Side-chain substitutions in a nanobody against a DnaA N-terminal domain

A helical tryptophan, with an aspartate about one turn away, marks the binding site on this target, a bacterial DnaA N-terminal domain-containing protein. The binder is a nanobody, numbered sequentially rather than by an antibody scheme. All structures and binding effects here are model predictions, and experiments might show otherwise.

Target sequence: MSESITLNLPYDLADSEWAKVTAVYESMGDWVPGQAVACWFGPLDSSNFVAASVEPSGLLLEGNVDPLLFRGWVTKLCAKLTLALGREVYDAEV

Starting nanobody: EVQLVESGGGLVQPGGSLTLSCAASGFTSGPPYMAWYRQAPGKKRELVAGIHITGRINYADSVKGRFTISRDNAKNSVYLQMNSLRAEDTAVYYCAASEWDPVATRPYFYWGQGTLVTVSS

This is the structural model for those sequences.
Amino acid sequence: MSESITLNLPYDLADSEWAKVTAVYESMGDWVPGQAVACWFGPLDSSNFVAASVEPSGLLLEGNVDPLLFRGWVTKLCAKLTLALGREVYDAEV
Amino acid sequence: EVQLVESGGGLVQPGGSLTLSCAASGFTSGPPYMAWYRQAPGKKRELVAGIHITGRINYADSVKGRFTISRDNAKNSVYLQMNSLRAEDTAVYYCAASEWDPVATRPYFYWGQGTLVTVSS
Repeated sequence: MSESITLNLPYDLADSEWAKVTAVYESMGDWVPGQAVACWFGPLDSSNFVAASVEPSGLLLEGNVDPLLFRGWVTKLCAKLTLALGREVYDAEV
Repeated sequence: EVQLVESGGGLVQPGGSLTLSCAASGFTSGPPYMAWYRQAPGKKRELVAGIHITGRINYADSVKGRFTISRDNAKNSVYLQMNSLRAEDTAVYYCAASEWDPVATRPYFYWGQGTLVTVSS
């Protein structure tokens, strides 16, 4: 079950803003520390995972997870990032 | 030090084909995301195609069916095969890569210097 979404997060945030983003990542639950990519639920290429990649179009989130779990998880991430950064974070395609 | 070096740009007739290459160096492990962007004069830089280390690929609608992105993880290289080229494909094409720094625990994004593709009859 392949899922993806792009959030409206700039790729060139200041270091202090990246620190806030990373704190949110770690707070989401099921964070997988020490990986070569930011990921949750399992390492990259596991049967269940969500990974984050930075692009000029925004923050790409992609995963091999249940679609309803992905939708709920992304909603929570957007809310936490909005609070942490003081800017509205949402699906860049909407 | 991370470097992205593009090659393969040039002048080509409409309907022709061209292959762009990008060699990445300075990554400890292969970058999780590599992409091609392009910028025509007076326009914003836009995504052409992206390829994740997992093999997931995305294309801009304007190039679907004409362009193919691929990567060689052993060489840390990404390629863009451009077929059925049109005048509107004229642009500087940039290689790009994303990386997560496990020591700094943050992402970094890198651009190449670009290679010019001109499609003209």

At the start, the nanobody's CDR3 loop lies against the target's Trp18, CDR2 meets a group of strands, and framework residues cover the target's Pro56. Each candidate is built on the current lead, initially this design, and compared with it. Substituted residues always belong to the nanobody, and their contact partners to the target.

His52Lys/Ser98Ile changes two hydrogen-bonding residues: His52 in CDR2 bonds to Ser53 and touches Glu62, while Ser98 in CDR3 bonds to the backbone of Val54. Predicted affinity decreases. No reliable complex emerges, so neither substitution can be singled out.

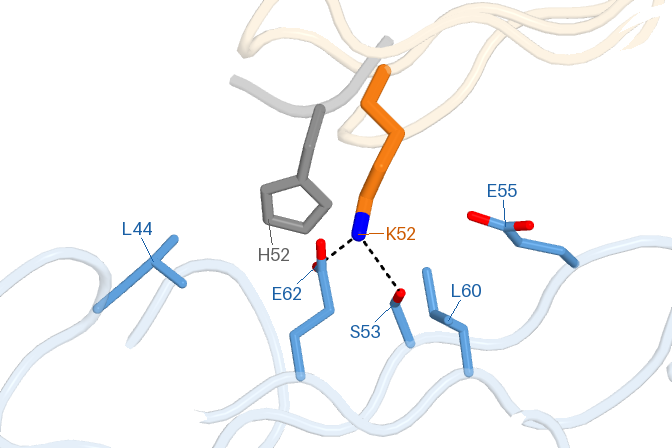
His52Lys near target Ser53, Glu55 and Glu62, with the old side chain gray, the new one orange and target residues blue. These views use one predicted model apiece and draw its polar contacts as dashes; the text follows the consensus of the predictions, so the two can differ.

Ser98Asp alters only the serine bonded to Val54. It outperforms the start in silico and becomes the current lead. Aspartate keeps the backbone bond and also rests against Ser53 and Val54, suggesting that a short polar group suits this strand.

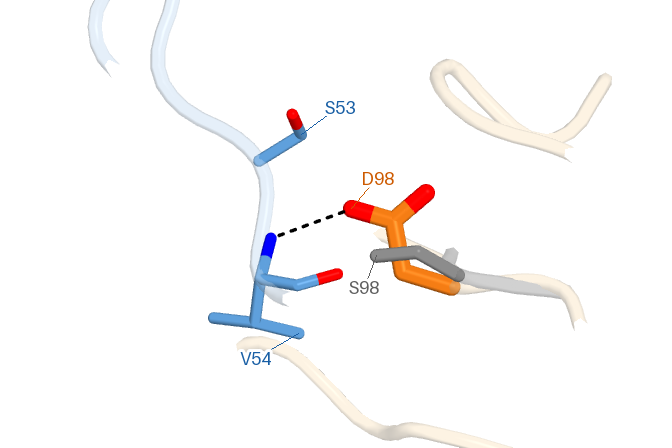
Ser98Asp beside target Ser53 and Val54.

Asp98His puts a ring at that same contact with Ser53 and Val54. Predicted affinity decreases sharply, and the nanobody cannot be placed with confidence. Histidine is probably too bulky so near the target's backbone.

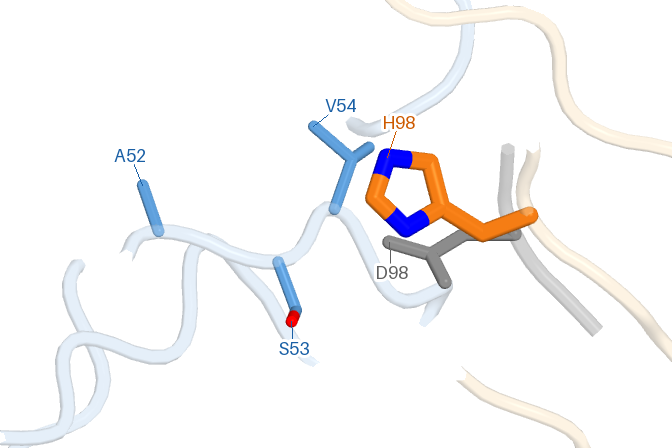
Asp98His beside target Ala52, Ser53 and Val54.

In CDR1, Pro32Trp replaces a proline that touches Val37. The candidate underperforms in silico. Tryptophan reaches Leu44, Ala51 and Ser53 as well as Val37, but the nanobody's Thr54 loses its packing with Phe49, as does Arg56 with Glu62. The large ring may push CDR2 aside.

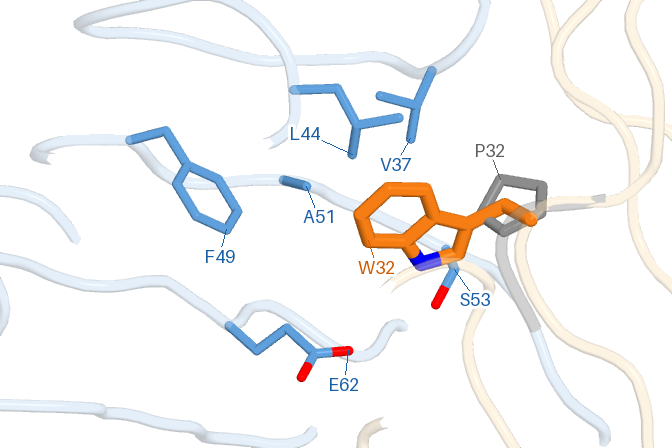
Pro32Trp among target Val37, Leu44, Ala51 and Ser53.

Trp100Tyr exchanges the CDR3 aromatic nestled among Tyr25, Trp31, Ala36, Val37 and Ala38. This is predicted to weaken binding. Tyrosine retains most neighbors and adds Thr22 and a backbone bond to Ala36, while the nanobody's Trp111 loses its hydrogen bond to Tyr11. A smaller ring may fill the pocket less well and shift the binder.

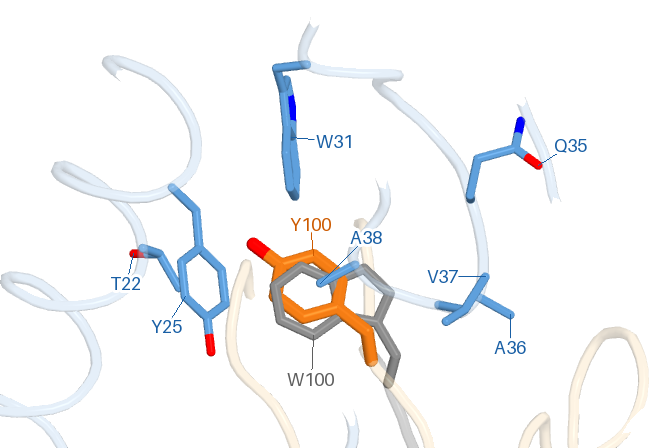
Trp100Tyr among target Tyr25, Trp31, Ala36 and Val37.

Tyr33Phe removes the hydroxyl from a CDR1 residue that both lies against Glu55 and hydrogen-bonds to it. Predicted affinity increases, and Phe33 is carried forward. The ring still contacts Glu55, so perhaps the hydrogen bond did not repay the cost of stripping water from the hydroxyl.

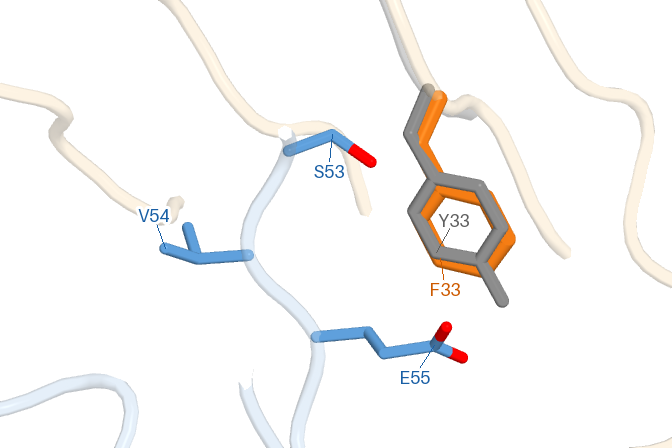
Tyr33Phe beside target Ser53, Val54 and Glu55.

Pro32Val/Asp98Ser replaces the proline on Val37 and returns the aspartate on Val54 to serine. The pair is predicted to strengthen binding, and both enter the current lead. Val32 touches Val37 and Ser53, Ser98 keeps the backbone bond, and the nanobody's Arg56 gains a hydrogen bond to Ser4. Valine may add packing without crowding CDR2, though its contribution is not isolated.

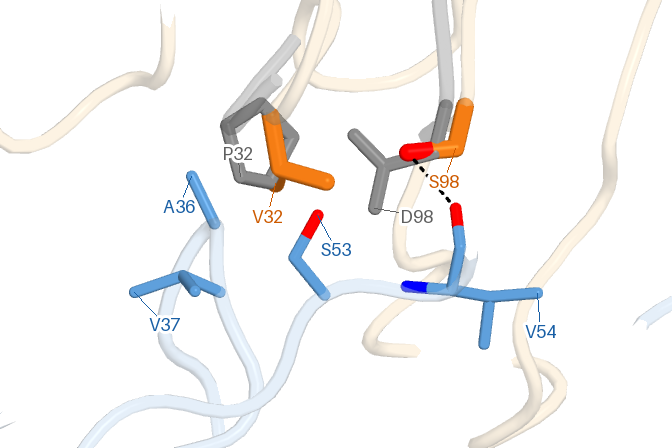
Pro32Val/Asp98Ser near target Val37, Ser53 and Val54.

Ser98Ile, now alone, takes away the hydroxyl at the Val54 backbone. Predicted affinity decreases greatly, with no dependable binding geometry. Taken with histidine, this suggests that position 98 needs to be both small and polar.

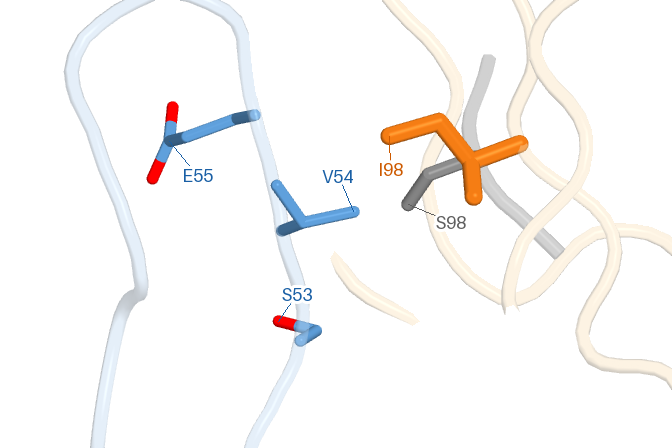
Ser98Ile beside target Ser53, Val54 and Glu55.

Thr54Asn changes a CDR2 threonine that sits against Phe49 and Glu62 and hydrogen-bonds to the latter. It underperforms by a wide margin in silico. Asparagine preserves the bond but neither packing contact, and the nanobody's Arg56 lets go of Ser4. Threonine's branched shape and methyl group likely matter alongside its polarity.

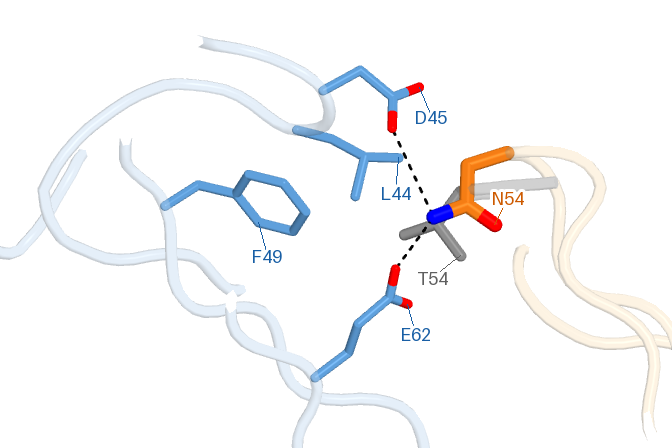
Thr54Asn near target Leu44, Phe49 and Glu62.

Arg56Ile/Trp100Leu replaces the arginine that bonds to Ser4 and forms a salt bridge with Glu62, together with the tryptophan by Tyr25 and Trp31. This is predicted to weaken binding severely. No trustworthy complex results, and lost charge pairing, an underfilled pocket or both could be responsible.

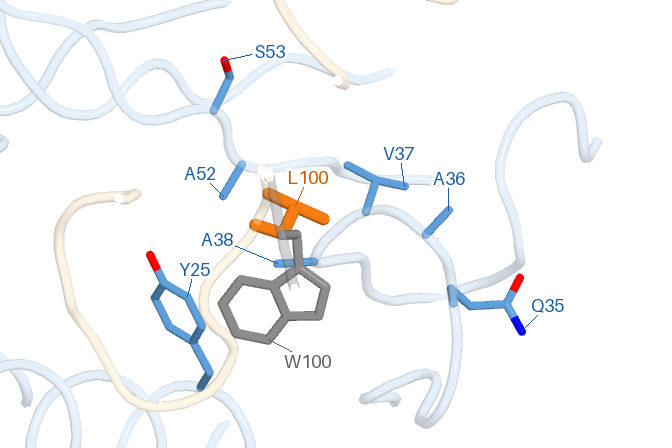
Trp100Leu, laid onto the earlier design's pose, near target Tyr25, Ala36, Val37 and Ala38.

Val32Ala/His52Arg shortens the valine on Val37 and Ser53 and replaces a histidine that now bonds to Glu55 and touches Leu60. Predicted affinity is essentially unchanged, so the current lead stays. Ala32 makes no lasting contact, while Arg52 forms a salt bridge with Glu55 and lies along Leu60 and Glu62. A gain may offset a loss, or both changes may matter little.

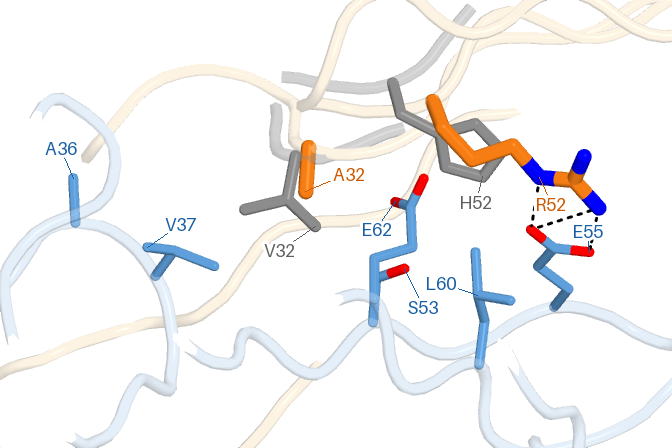
Val32Ala/His52Arg near target Val37, Glu55, Leu60 and Glu62.

Ile53Asn/Thr105Asp alters a CDR2 contact with Leu44 and a CDR3 residue whose backbone bonds to Thr22. Predicted affinity decreases. Both contacts survive, but Asp105 sits near the negative Glu26. Repulsion there, or a polar amide against leucine, could explain the result.

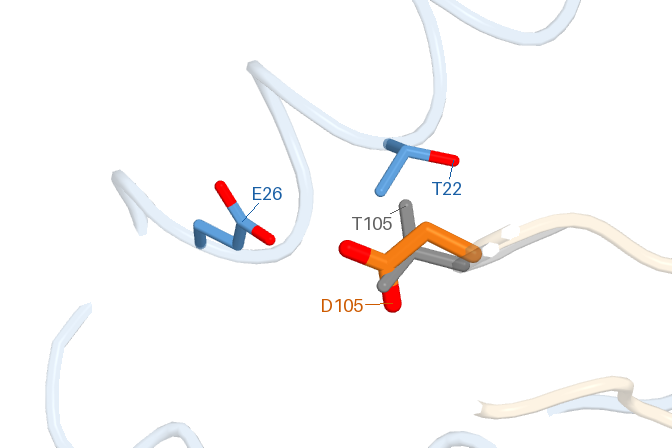
Thr105Asp beside target Thr22 and Glu26.

Arg106Lys swaps the CDR3 residue that pairs with Asp15 and lies on Trp18. In silico, it underperforms. Lysine keeps the salt bridge but leaves Trp18, and the nanobody's Ser98 loses its bond to Val54. Arginine's flat charged group may suit the tryptophan better than a simple amine does.

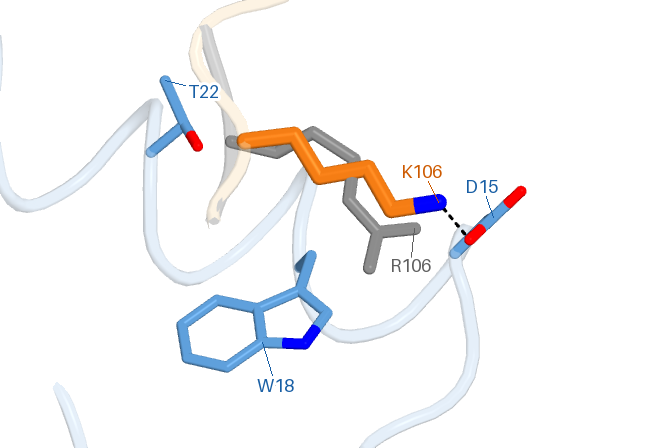
Arg106Lys near target Asp15, Trp18 and Thr22.

Thr54Val/Trp100Val removes the hydroxyl at Glu62 and the large ring by Tyr25 and Trp31. Predicted affinity decreases steeply, and the modelled placement is too uncertain to interpret. Both positions are sensitive on their own, so either might contribute.

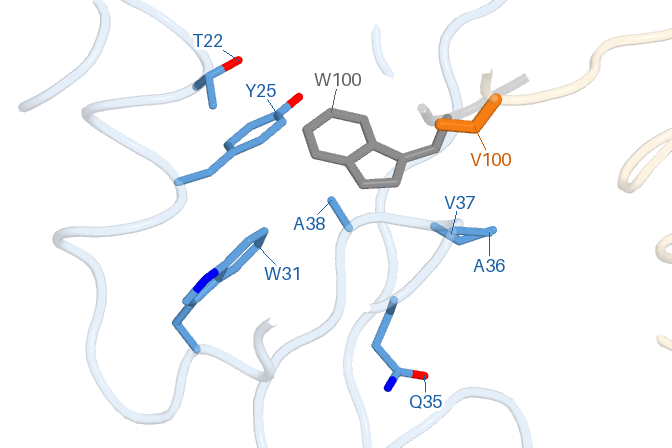
Trp100Val among target Tyr25, Trp31, Ala36 and Val37.

Val32Gly/Arg106Lys removes the side chain on Val37 and Ser53 and again replaces the arginine at Asp15 and Trp18. The candidate underperforms heavily in silico, more than lysine alone. Here Lys106 keeps both partners, while Gly32 has no stable contact. Since alanine also loses contact in a candidate that holds level, glycine's added cost may come from loosening CDR1.

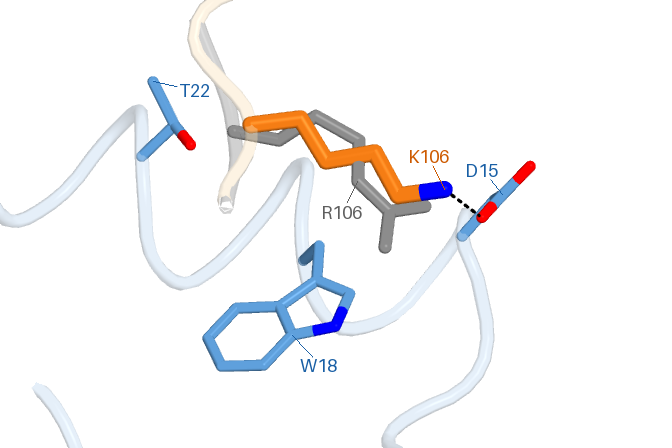
Arg106Lys in the double substitution, near target Asp15 and Trp18.

Phe109Ile replaces a CDR3 ring resting on Tyr11 and Pro56. It is predicted to weaken binding. Yet isoleucine keeps both partners and adds Val54 and Glu55, and the nanobody's Tyr37 gains hydrogen bonds to Ser57. The contacts do not explain this outcome.

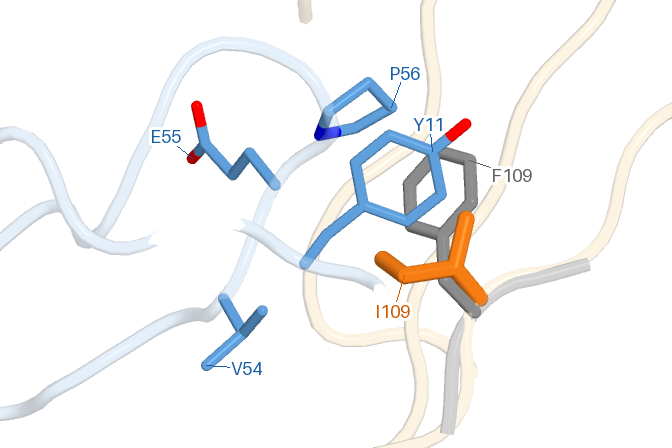
Phe109Ile among target Tyr11, Val54, Glu55 and Pro56.

Ser29Thr/Phe33Leu changes the CDR1 residues touching Ala36 and Glu55, respectively. Predicted affinity decreases. Both new side chains only graze the target, and the nanobody's Ser98 loses its backbone partner, suggesting a looser fit that could stem from either substitution.

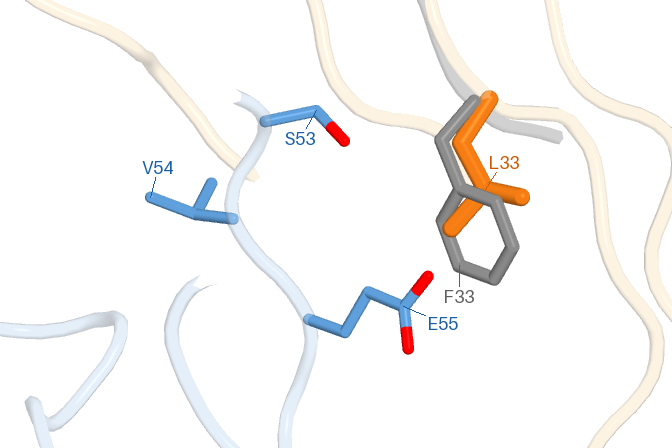
Phe33Leu beside target Ser53, Val54 and Glu55.

The best design overall carries Pro32Val/Tyr33Phe, with serine at position 98 as in the start. It far outperforms the starting nanobody in silico, and its interface is predicted with confidence.

Final nanobody: EVQLVESGGGLVQPGGSLTLSCAASGFTSGPVFMAWYRQAPGKKRELVAGIHITGRINYADSVKGRFTISRDNAKNSVYLQMNSLRAEDTAVYYCAASEWDPVATRPYFYWGQGTLVTVSS

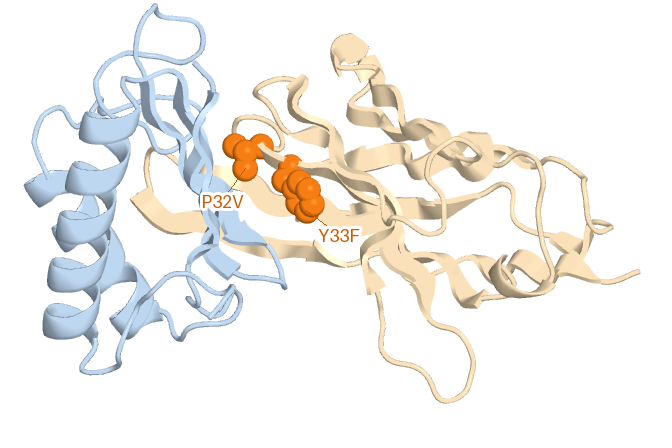
The final complex, with the target pale blue, the nanobody pale orange and the side chains that differ from the start as orange spheres.

Against this target, the predictions favor a CDR3 with tryptophan at 100 for the pocket by Tyr25 and Trp31, arginine at 106 for Asp15 and Trp18, and phenylalanine at 109 over Tyr11 and Pro56. Position 98 does best with a small hydrogen-bonding residue, serine or aspartate, at the Val54 backbone. In CDR2 they favor threonine at 54, which combines packing on Phe49 with a bond to Glu62, and they are consistent with keeping Arg56 paired to that glutamate. In CDR1 they favor phenylalanine at 33 and a modest side chain such as valine at 32.

The predictions disfavor bulky residues at 98, smaller ones at 100, the extremes of tryptophan and glycine at 32, and possibly negative charge near the target's Glu26. Extra contacts alone do not raise predicted affinity; what seems to count is a side chain that fits without disturbing its neighbors.